# Nanobody recognition of a YqcC family protein

The target is a YqcC family protein from Gammaproteobacteria, and the binder is a nanobody of 115 residues.

Target sequence: MTSTTPDRLYIAIAAELLDIRAEMSALQLWQSEAPCEEALASHAPFCVDTLEFTQWVQFVFLVRMHKVIEQRQPLPQSCDIAPMAEEYFKQHGGAGNALINSLRRVDDLISGRADAALKRAPLSS

Starting nanobody: QVQLQESGGGLVQPGGSLRLSCAASGSISSFYNMGWYRQPPGKQREWVATIFIGGMTFYADSVKGRFAISRDNAKNTVYLQMNDLKPEDTAVYYCNALRRGRRSWGQGTQVTVSS

Computed backbone of the complex, before any changes:
């Protein structure tokens, strides 16, 4: 199975995923116990009805992205997680800034905004 | 520790409106996600809408454009404005608050849409 995504992009995203885990651990947001299967099976965006944002990151997003990277599957066409992180941390002062920034870099990498001078500029029409 | 109490349910004709309220007995400023579920007769409970502490909102496809969720943190209350109601909106509506994997539920309020 071939992918058109360059290896350097998978490597860059993988590095950010490791940083996200480390930053969540430092904030004591990394859980040893997974949510139940019913909570993980939510059809709502970000599982907003069953999971806190950080549980969705740990048990849904990171799990899915590690698989995508390991198997060289096509990346999603867009990713917009950082606004959710900003919302989650509004009441925590600046404590979440490192995590928010790592998620923003992942959003940019997946959405083609890394090296933003490039041709994936706003063709949203 | 937080107790949730719904109100505002009732009988309404198709096309009508209702506003549900969910009053909390403690501060809701510590709950990141609050929302509404509903359970139609003979069906499983289903998600309707969620609102975050900062005001970001999400809706199930079946209610987008007809329902509006809002919150008033000073009054410790979450609202669900339901417009253009249809018979399939008939259900018991439950307020829900989720914090760090722990759910708090209200007792539910009946909404019946019938001619």
């Amino acid at each position: 199975m071939t992918s058109t995504t360059p290896d350097r992009l998978y490597i860059a995203i993988a590095a950010e995923l490791l940083d996200i885990r480390a930053e969540m651990s430092a904030l004591q947001l990394w859980q040893s116990e997974a949510p139940c299967e019913e909570a993980l099976a939510s059809h709502a965006p970000f599982c907003v009805d069953t999971l806190e944002f950080t549980q969705w990151v740990q048990f849904v997003f990171l799990v899915r992205m590690h698989k995508v990277i390991e198997q060289r599957q096509p990346l999603p066409q867009s990713c917009d997680i950082a606004p959710m992180a900003e919302e989650y941390f509004k009441q925590h002062g600046g404590a979440g800034n490192a995590l928010i920034n790592s998620l923003r870099r992942v959003d940019d990498l997946i959405s083609g905004r890394a090296d933003a001078a490039l041709k994936r500029a706003p063709l949203s029409s | 520790q937080v107790q949730l109490q719904e109100s505002g349910g009732g009988l309404v004709q198709p096309g009508g409106s209702l506003r549900l309220s969910c009053a909390a007995s403690g501060s809701i400023s510590s709950f990141y996600n609050m929302g509404w579920y509903r359970q139609p007769p003979g069906k499983q409970r289903e998600w309707v809408a969620t609102i975050f502490i900062g005001g970001m909102t999400f809706y199930a496809d079946s209610v987008k454009g007809r329902f509006a969720i809002s919150r008033d943190n000073a009054k410790n209350t979450v609202y669900l404005q339901m417009n253009d109601l249809k018979p399939e909106d008939t259900a018991v509506y439950y307020c829900n608050a989720l914090r760090r994997g722990r759910r708090s539920w209200g007792q539910g309020t009946q909404v019946t849409v019938s001619s």

The target site has two parts: a loop running from A44 to E52, and a helical surface that includes P83, M84, E87, Y88, K90 and Q91. Residues are numbered sequentially along each chain, not by an antibody convention.

All structures and binding effects described here are predicted by computation rather than measured in a laboratory. Each candidate is made from, and compared with, the best design so far, called the reference.

## 1. F58→Q

The nanobody's framework residue F58 rests against target P45, F46, V48 and M84. Replacing it with glutamine is predicted to be damaging. No reliable binding arrangement emerges, but a polar amide is plausibly a poor partner for this hydrophobic patch.

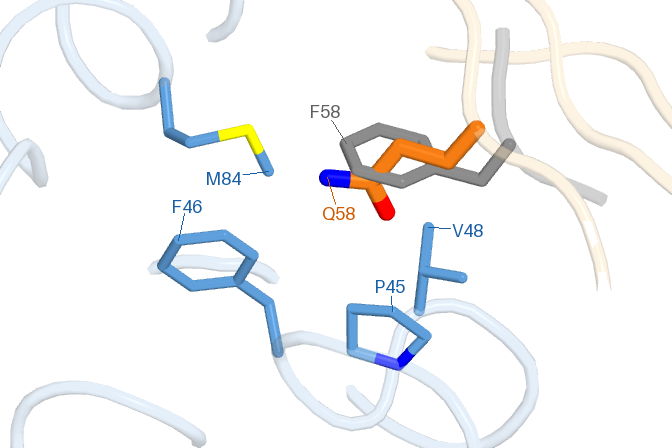
F58→Q, with the old side chain in gray, the new one in orange, and target P45, F46, V48 and M84 in blue. Only one of the repeated predictions is pictured each time, with dashes for its possible hydrogen bonds; the text follows the consensus of the predictions, so the two can differ.

## 2. F31→I and F58→L

F31 in CDR1 has no consistent target contact, while F58 covers the patch just described. Together, these mutations are predicted to be advantageous, and the candidate becomes the reference.

I31 grazes target Q91, and L58 retains contact with P45 and V48. In CDR3, G101 gains a backbone hydrogen bond to target E52, while R103 bonds to the V48 backbone and lies against D49. Leucine probably preserves the essential hydrophobic contact, although neither mutation can be credited alone.

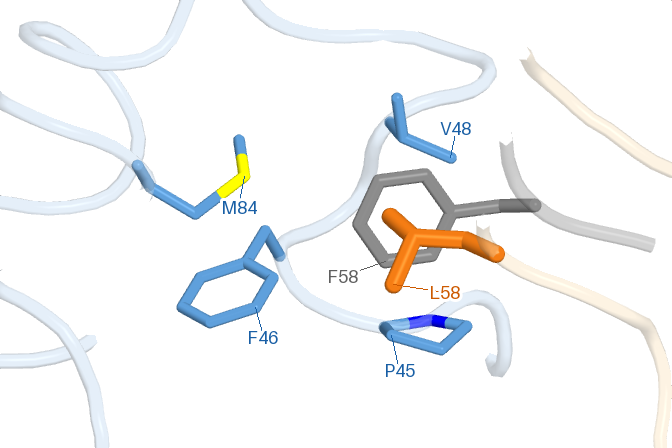
F58→L beside target P45, F46, V48 and M84.

## 3. F52→W

F52 in CDR2 spans both parts of the site, touching target V48, M84 and E87. Tryptophan is predicted to be severely damaging. The complex cannot be modelled with confidence, perhaps because the larger ring does not fit between loop and helix.

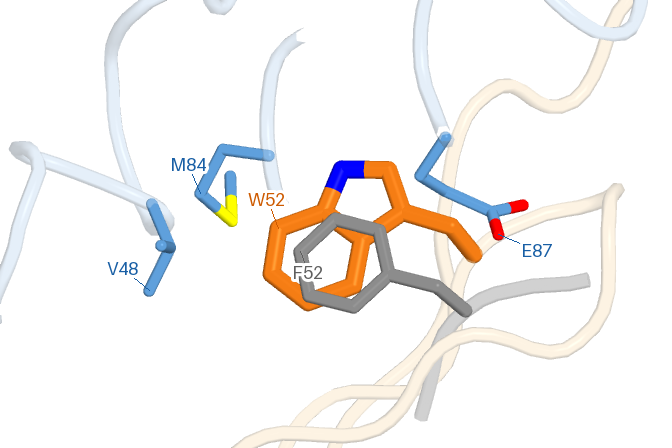
F52→W with target V48, M84 and E87.

## 4. I53→L

I53 in CDR2 only brushes target E87 and Q91. Exchanging it for its isomer is predicted to be damaging. L53 keeps a faint contact with E87 alone, a difference too small to explain the result.

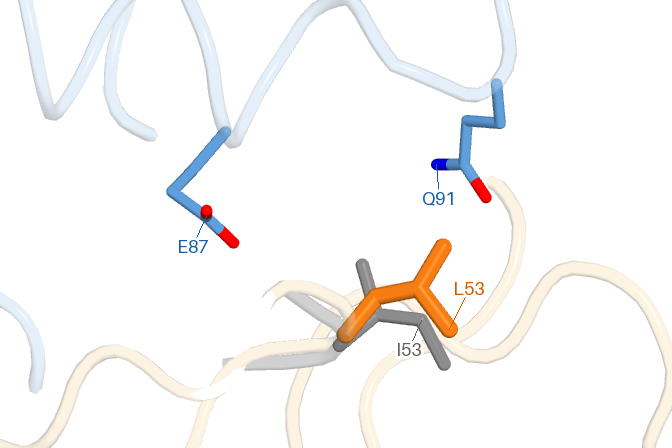
I53→L near target E87 and Q91.

## 5. R103→M

R103 in CDR3 hydrogen-bonds to the target backbone at V48 and D49, and leans against D49. Methionine here is predicted to be highly damaging.

M103 still touches D49 but makes neither bond, and nanobody W47 and L58 lose some loop contact. New hydrogen bonds from nanobody Y37 to target D49 and from G54 to target K90 do not compensate. Arginine's hydrogen-bond donors probably help secure the loop.

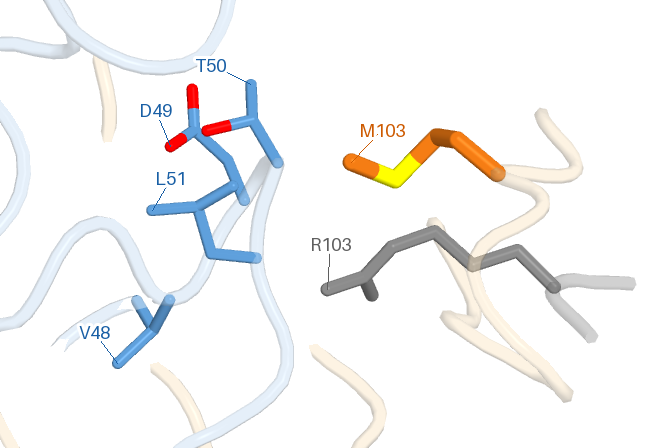
R103→M alongside target V48, D49, T50 and L51.

## 6. Y32→L

Y32 in CDR1 sits against target Y88. The leucine mutation is predicted to be damaging. L32 touches both E87 and Y88, but nanobody T50 and F52 lose their packing with target V48, and G101 loses its bond to target E52. The change may shift the nanobody away from the loop.

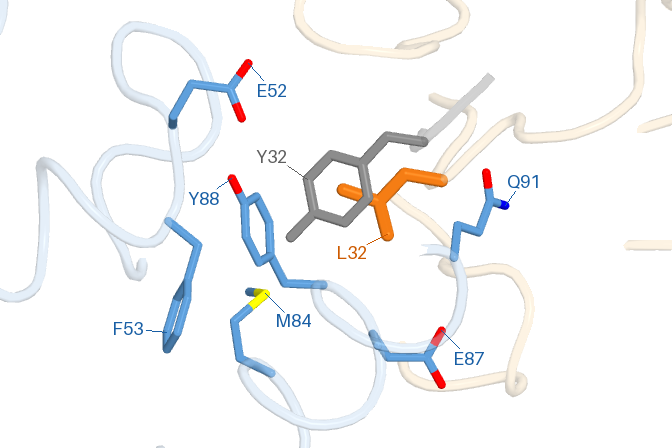
Y32→L among target residues including E52, E87, Y88 and Q91.

## 7. N33→R

In the reference, N33 of CDR1 makes only glancing contact with target V48. Arginine is predicted to be advantageous and is carried forward.

R33 hydrogen-bonds to the V48 backbone. Nanobody Y32 gains contact with target Q91, and M56 gains a backbone bond to target E87. In exchange, nanobody T50 stops packing against V48, R103 loses its V48 bond, and G101 its E52 bond. A long, flexible donor seems well suited to reaching this acidic loop.

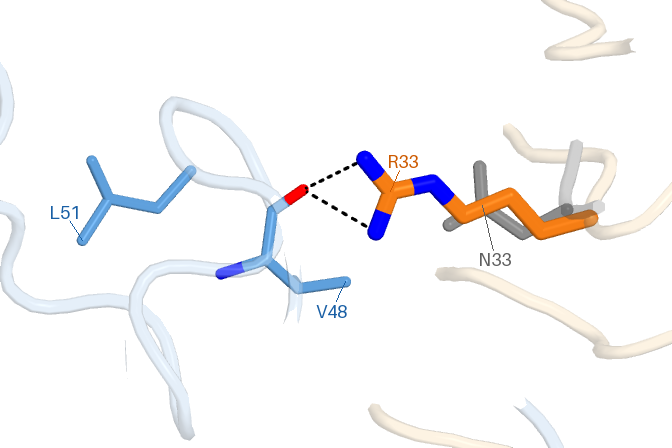
N33→R with target V48 and L51.

## 8. G54→H

G54 in CDR2 bonds through its backbone to target E87. Introducing histidine is predicted to be severely damaging, and no dependable model of the complex results. Glycine may permit a close approach, or a backbone turn, that a bulky residue cannot.

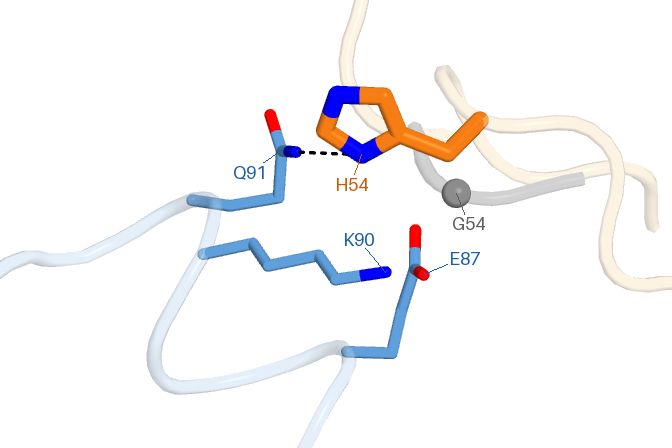
G54→H near target E87, K90 and Q91.

## 9. I53→D

Nanobody I53 now lies against target K90. A change to aspartate is predicted to be strongly damaging. D53 touches and hydrogen-bonds to target Q91 instead, while nanobody M56 loses its backbone bond to E87. Lost nonpolar contact and repulsion from the acidic E87 are both plausible causes.

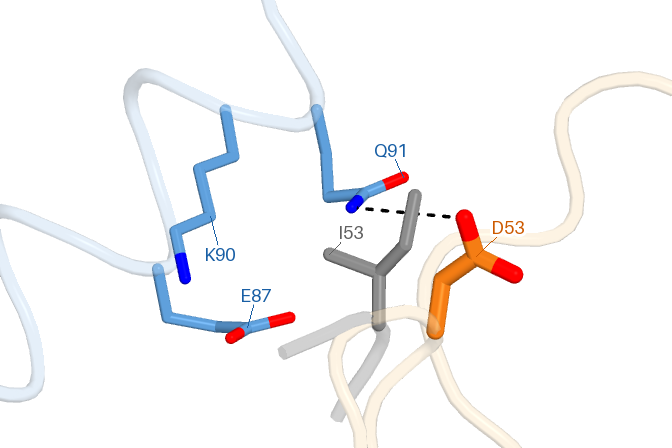
I53→D beside target E87, K90 and Q91.

## 10. R33→Y

This mutation replaces the CDR1 arginine that bonds to the backbone of target V48. It is predicted to be highly damaging. The placement of the nanobody becomes uncertain; a rigid ring may be unable to follow arginine's path to the loop.

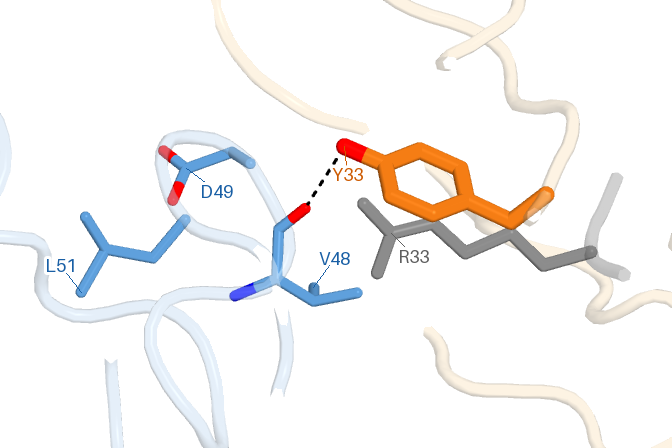
R33→Y with target V48, D49 and L51.

## 11. R33→I

The same arginine, bonded to target V48, becomes isoleucine. The effect is predicted to be damaging. I33 scarcely reaches V48, and nanobody M56 loses its bond to target E87. Nanobody T50 and R103 recover their V48 contacts, but these apparently cannot replace a side-chain donor at position 33.

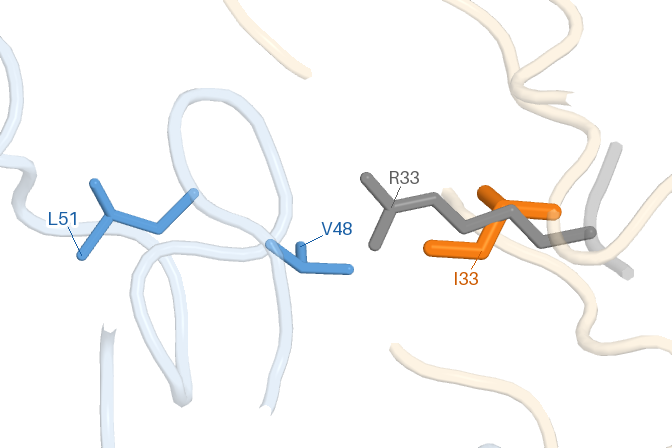
R33→I near target V48 and L51.

## 12. L98→H

L98 in CDR3 lightly touches target E52. Histidine is predicted to be advantageous, making this candidate the reference. H98 hydrogen-bonds to E52, and nanobody T50 again rests against target V48. The likely benefit is that the glutamate now has a polar partner in place of a hydrocarbon neighbor.

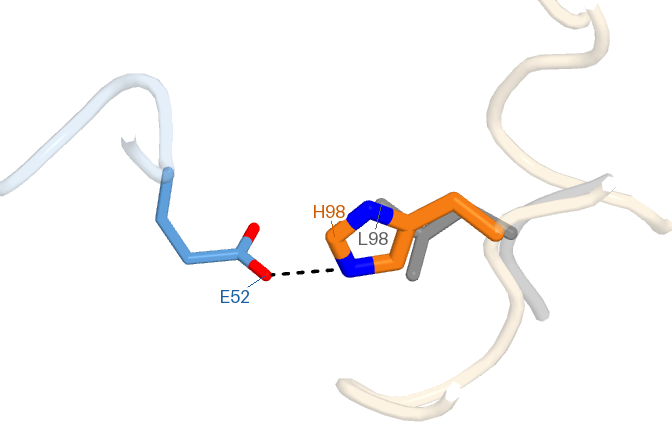
L98→H beside target E52.

## 13. Y32→N and I53→R

Nanobody Y32 now contacts target E87, Y88 and Q91, while I53 contacts target K90. The double mutation is predicted to be severely damaging.

N32 merely grazes Q91, and R53 makes a backbone bond to E87. Nanobody R33 trades its packing against target V48 for a salt bridge with E52. Reduced packing along the helix may be responsible, but the two mutations' effects cannot be separated.

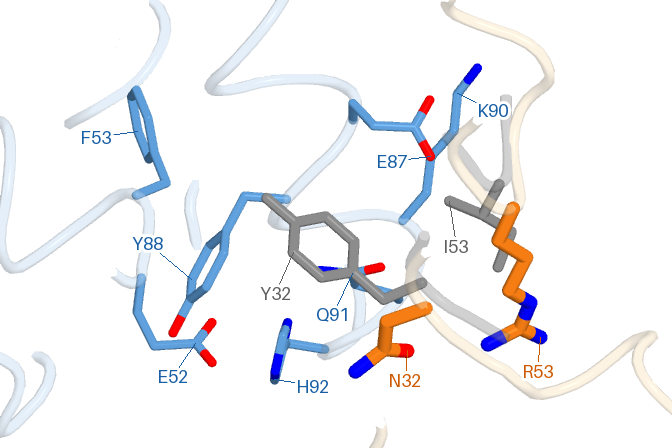
Y32→N and I53→R with target residues including E87, Y88, K90 and Q91.

## 14. G55→S and H98→R

G55 in CDR2 brushes target E87, and H98 in CDR3 bonds to target E52. Changing both is predicted to be damaging.

S55 remains marginal to the interface. Nanobody R98 and R33 both form salt bridges with E52, and R33 no longer rests against V48. Charge pairing may draw R33 from a more useful position, although serine could also contribute.

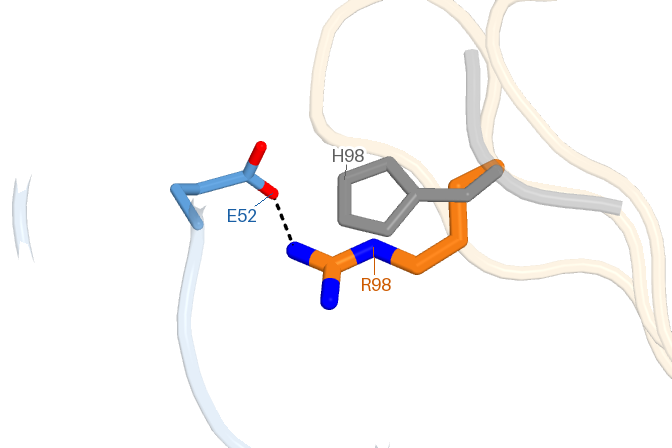
H98→R beside target E52.

## 15. Y32→Q and G101→D

Nanobody Y32 lies across target E87, Y88 and Q91, whereas G101 in CDR3 just reaches target E52. This pair of mutations is predicted to be damaging.

Q32 hydrogen-bonds to target H92 and, through its backbone, to Q91. D101 has no stable partner. Nanobody I53 and L58 gain contact with target Q91 and F46, respectively. Losing the ring, adding negative charge near E52, or both may outweigh these gains.

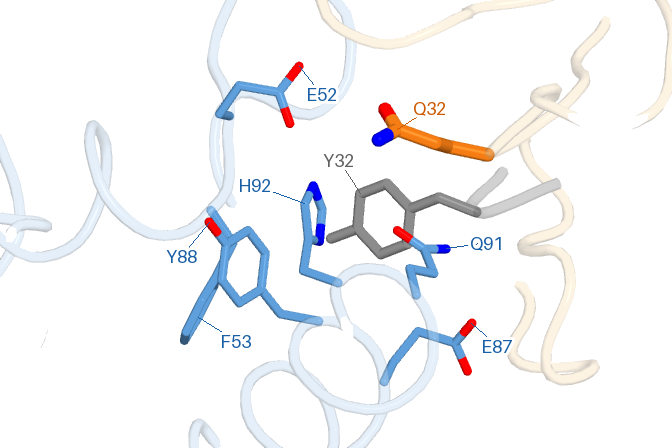
Y32→Q among target residues including E87, Y88, Q91 and H92.

## 16. Y32→H and I53→R

Both nanobody residues meet the target helix, Y32 at E87, Y88 and Q91, and I53 at K90. Their joint replacement is predicted to be strongly damaging.

H32 only skims E87 and Y88. R53 touches Q91 and makes a backbone bond to E87, while nanobody M56 loses its E87 packing. The smaller ring probably covers the helix less well, though arginine may share responsibility.

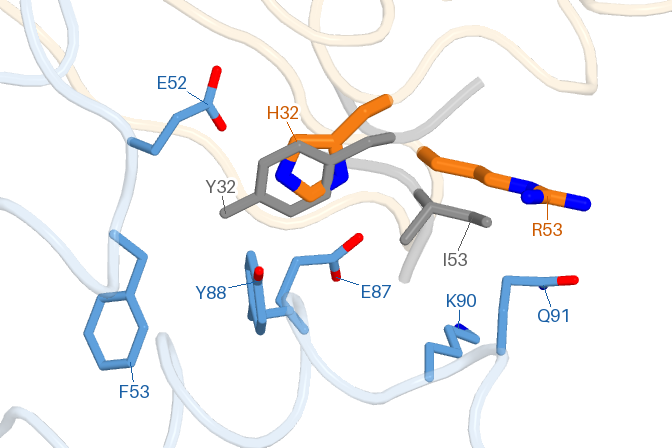
Y32→H and I53→R near target residues including E87, Y88, K90 and Q91.

## 17. Y32→M

Here the CDR1 tyrosine, touching target E87, Y88 and Q91, is changed alone. Methionine is predicted to be highly damaging. M32 retains Y88 and Q91, adds a backbone bond to Q91, and loses E87. A flexible chain may substitute poorly for a flat ring, but the contacts do not explain the size of the effect.

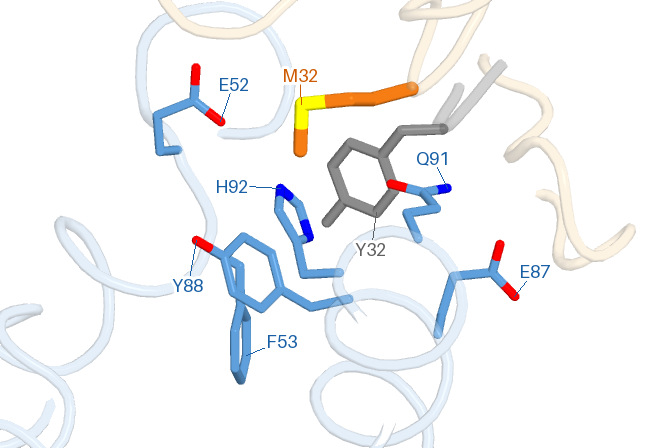
Y32→M with target residues including E87, Y88 and Q91.

## The resulting design

The best design overall is candidate 12, which carries F31→I, N33→R, F58→L and L98→H. Collectively these mutations are predicted to be strongly advantageous relative to the starting nanobody, and the interface is modelled with confidence.

Final nanobody: QVQLQESGGGLVQPGGSLRLSCAASGSISSIYRMGWYRQPPGKQREWVATIFIGGMTLYADSVKGRFAISRDNAKNTVYLQMNDLKPEDTAVYYCNAHRRGRRSWGQGTQVTVSS

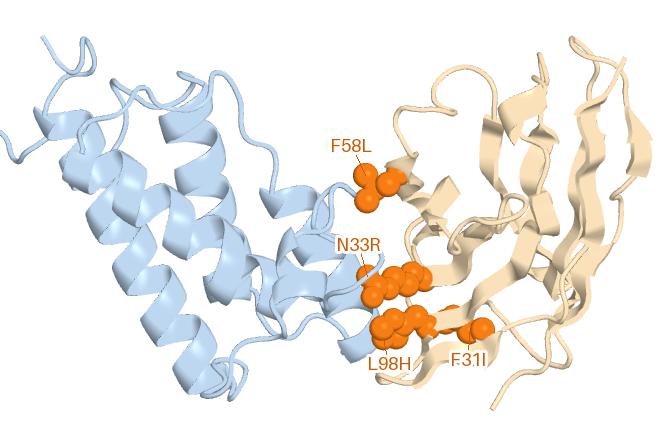
The final complex, with the target in pale blue, the nanobody in pale orange, and side chains that differ from the start as orange spheres.

## What the target asks of a binder

At the target loop, the predictions favor hydrogen-bond donors: nanobody R33 for the backbone of V48 and L51, R103 for the backbone of D49, and H98 for E52. They also favor nonpolar cover for target P45 and V48, supplied by nanobody L58 and the untested W47.

Along the target helix, the favored arrangement places nanobody Y32 against E87, Y88 and Q91, and I53 against K90. Nanobody F52 bridges helix and loop, while G54 and M56 offer backbone hydrogen bonds to target E87, with M56 also covering P83 and M84.

In the nanobody, the predictions disfavor extra bulk at 52 or 54, glutamine at 58, aspartate or even leucine at 53, and hydrophobic replacements for the arginines at 33 and 103. Every candidate lacking Y32 fares worse than its reference. Several unfavorable candidates gain hydrogen bonds or salt bridges, so a new polar contact should be weighed against the packing it displaces.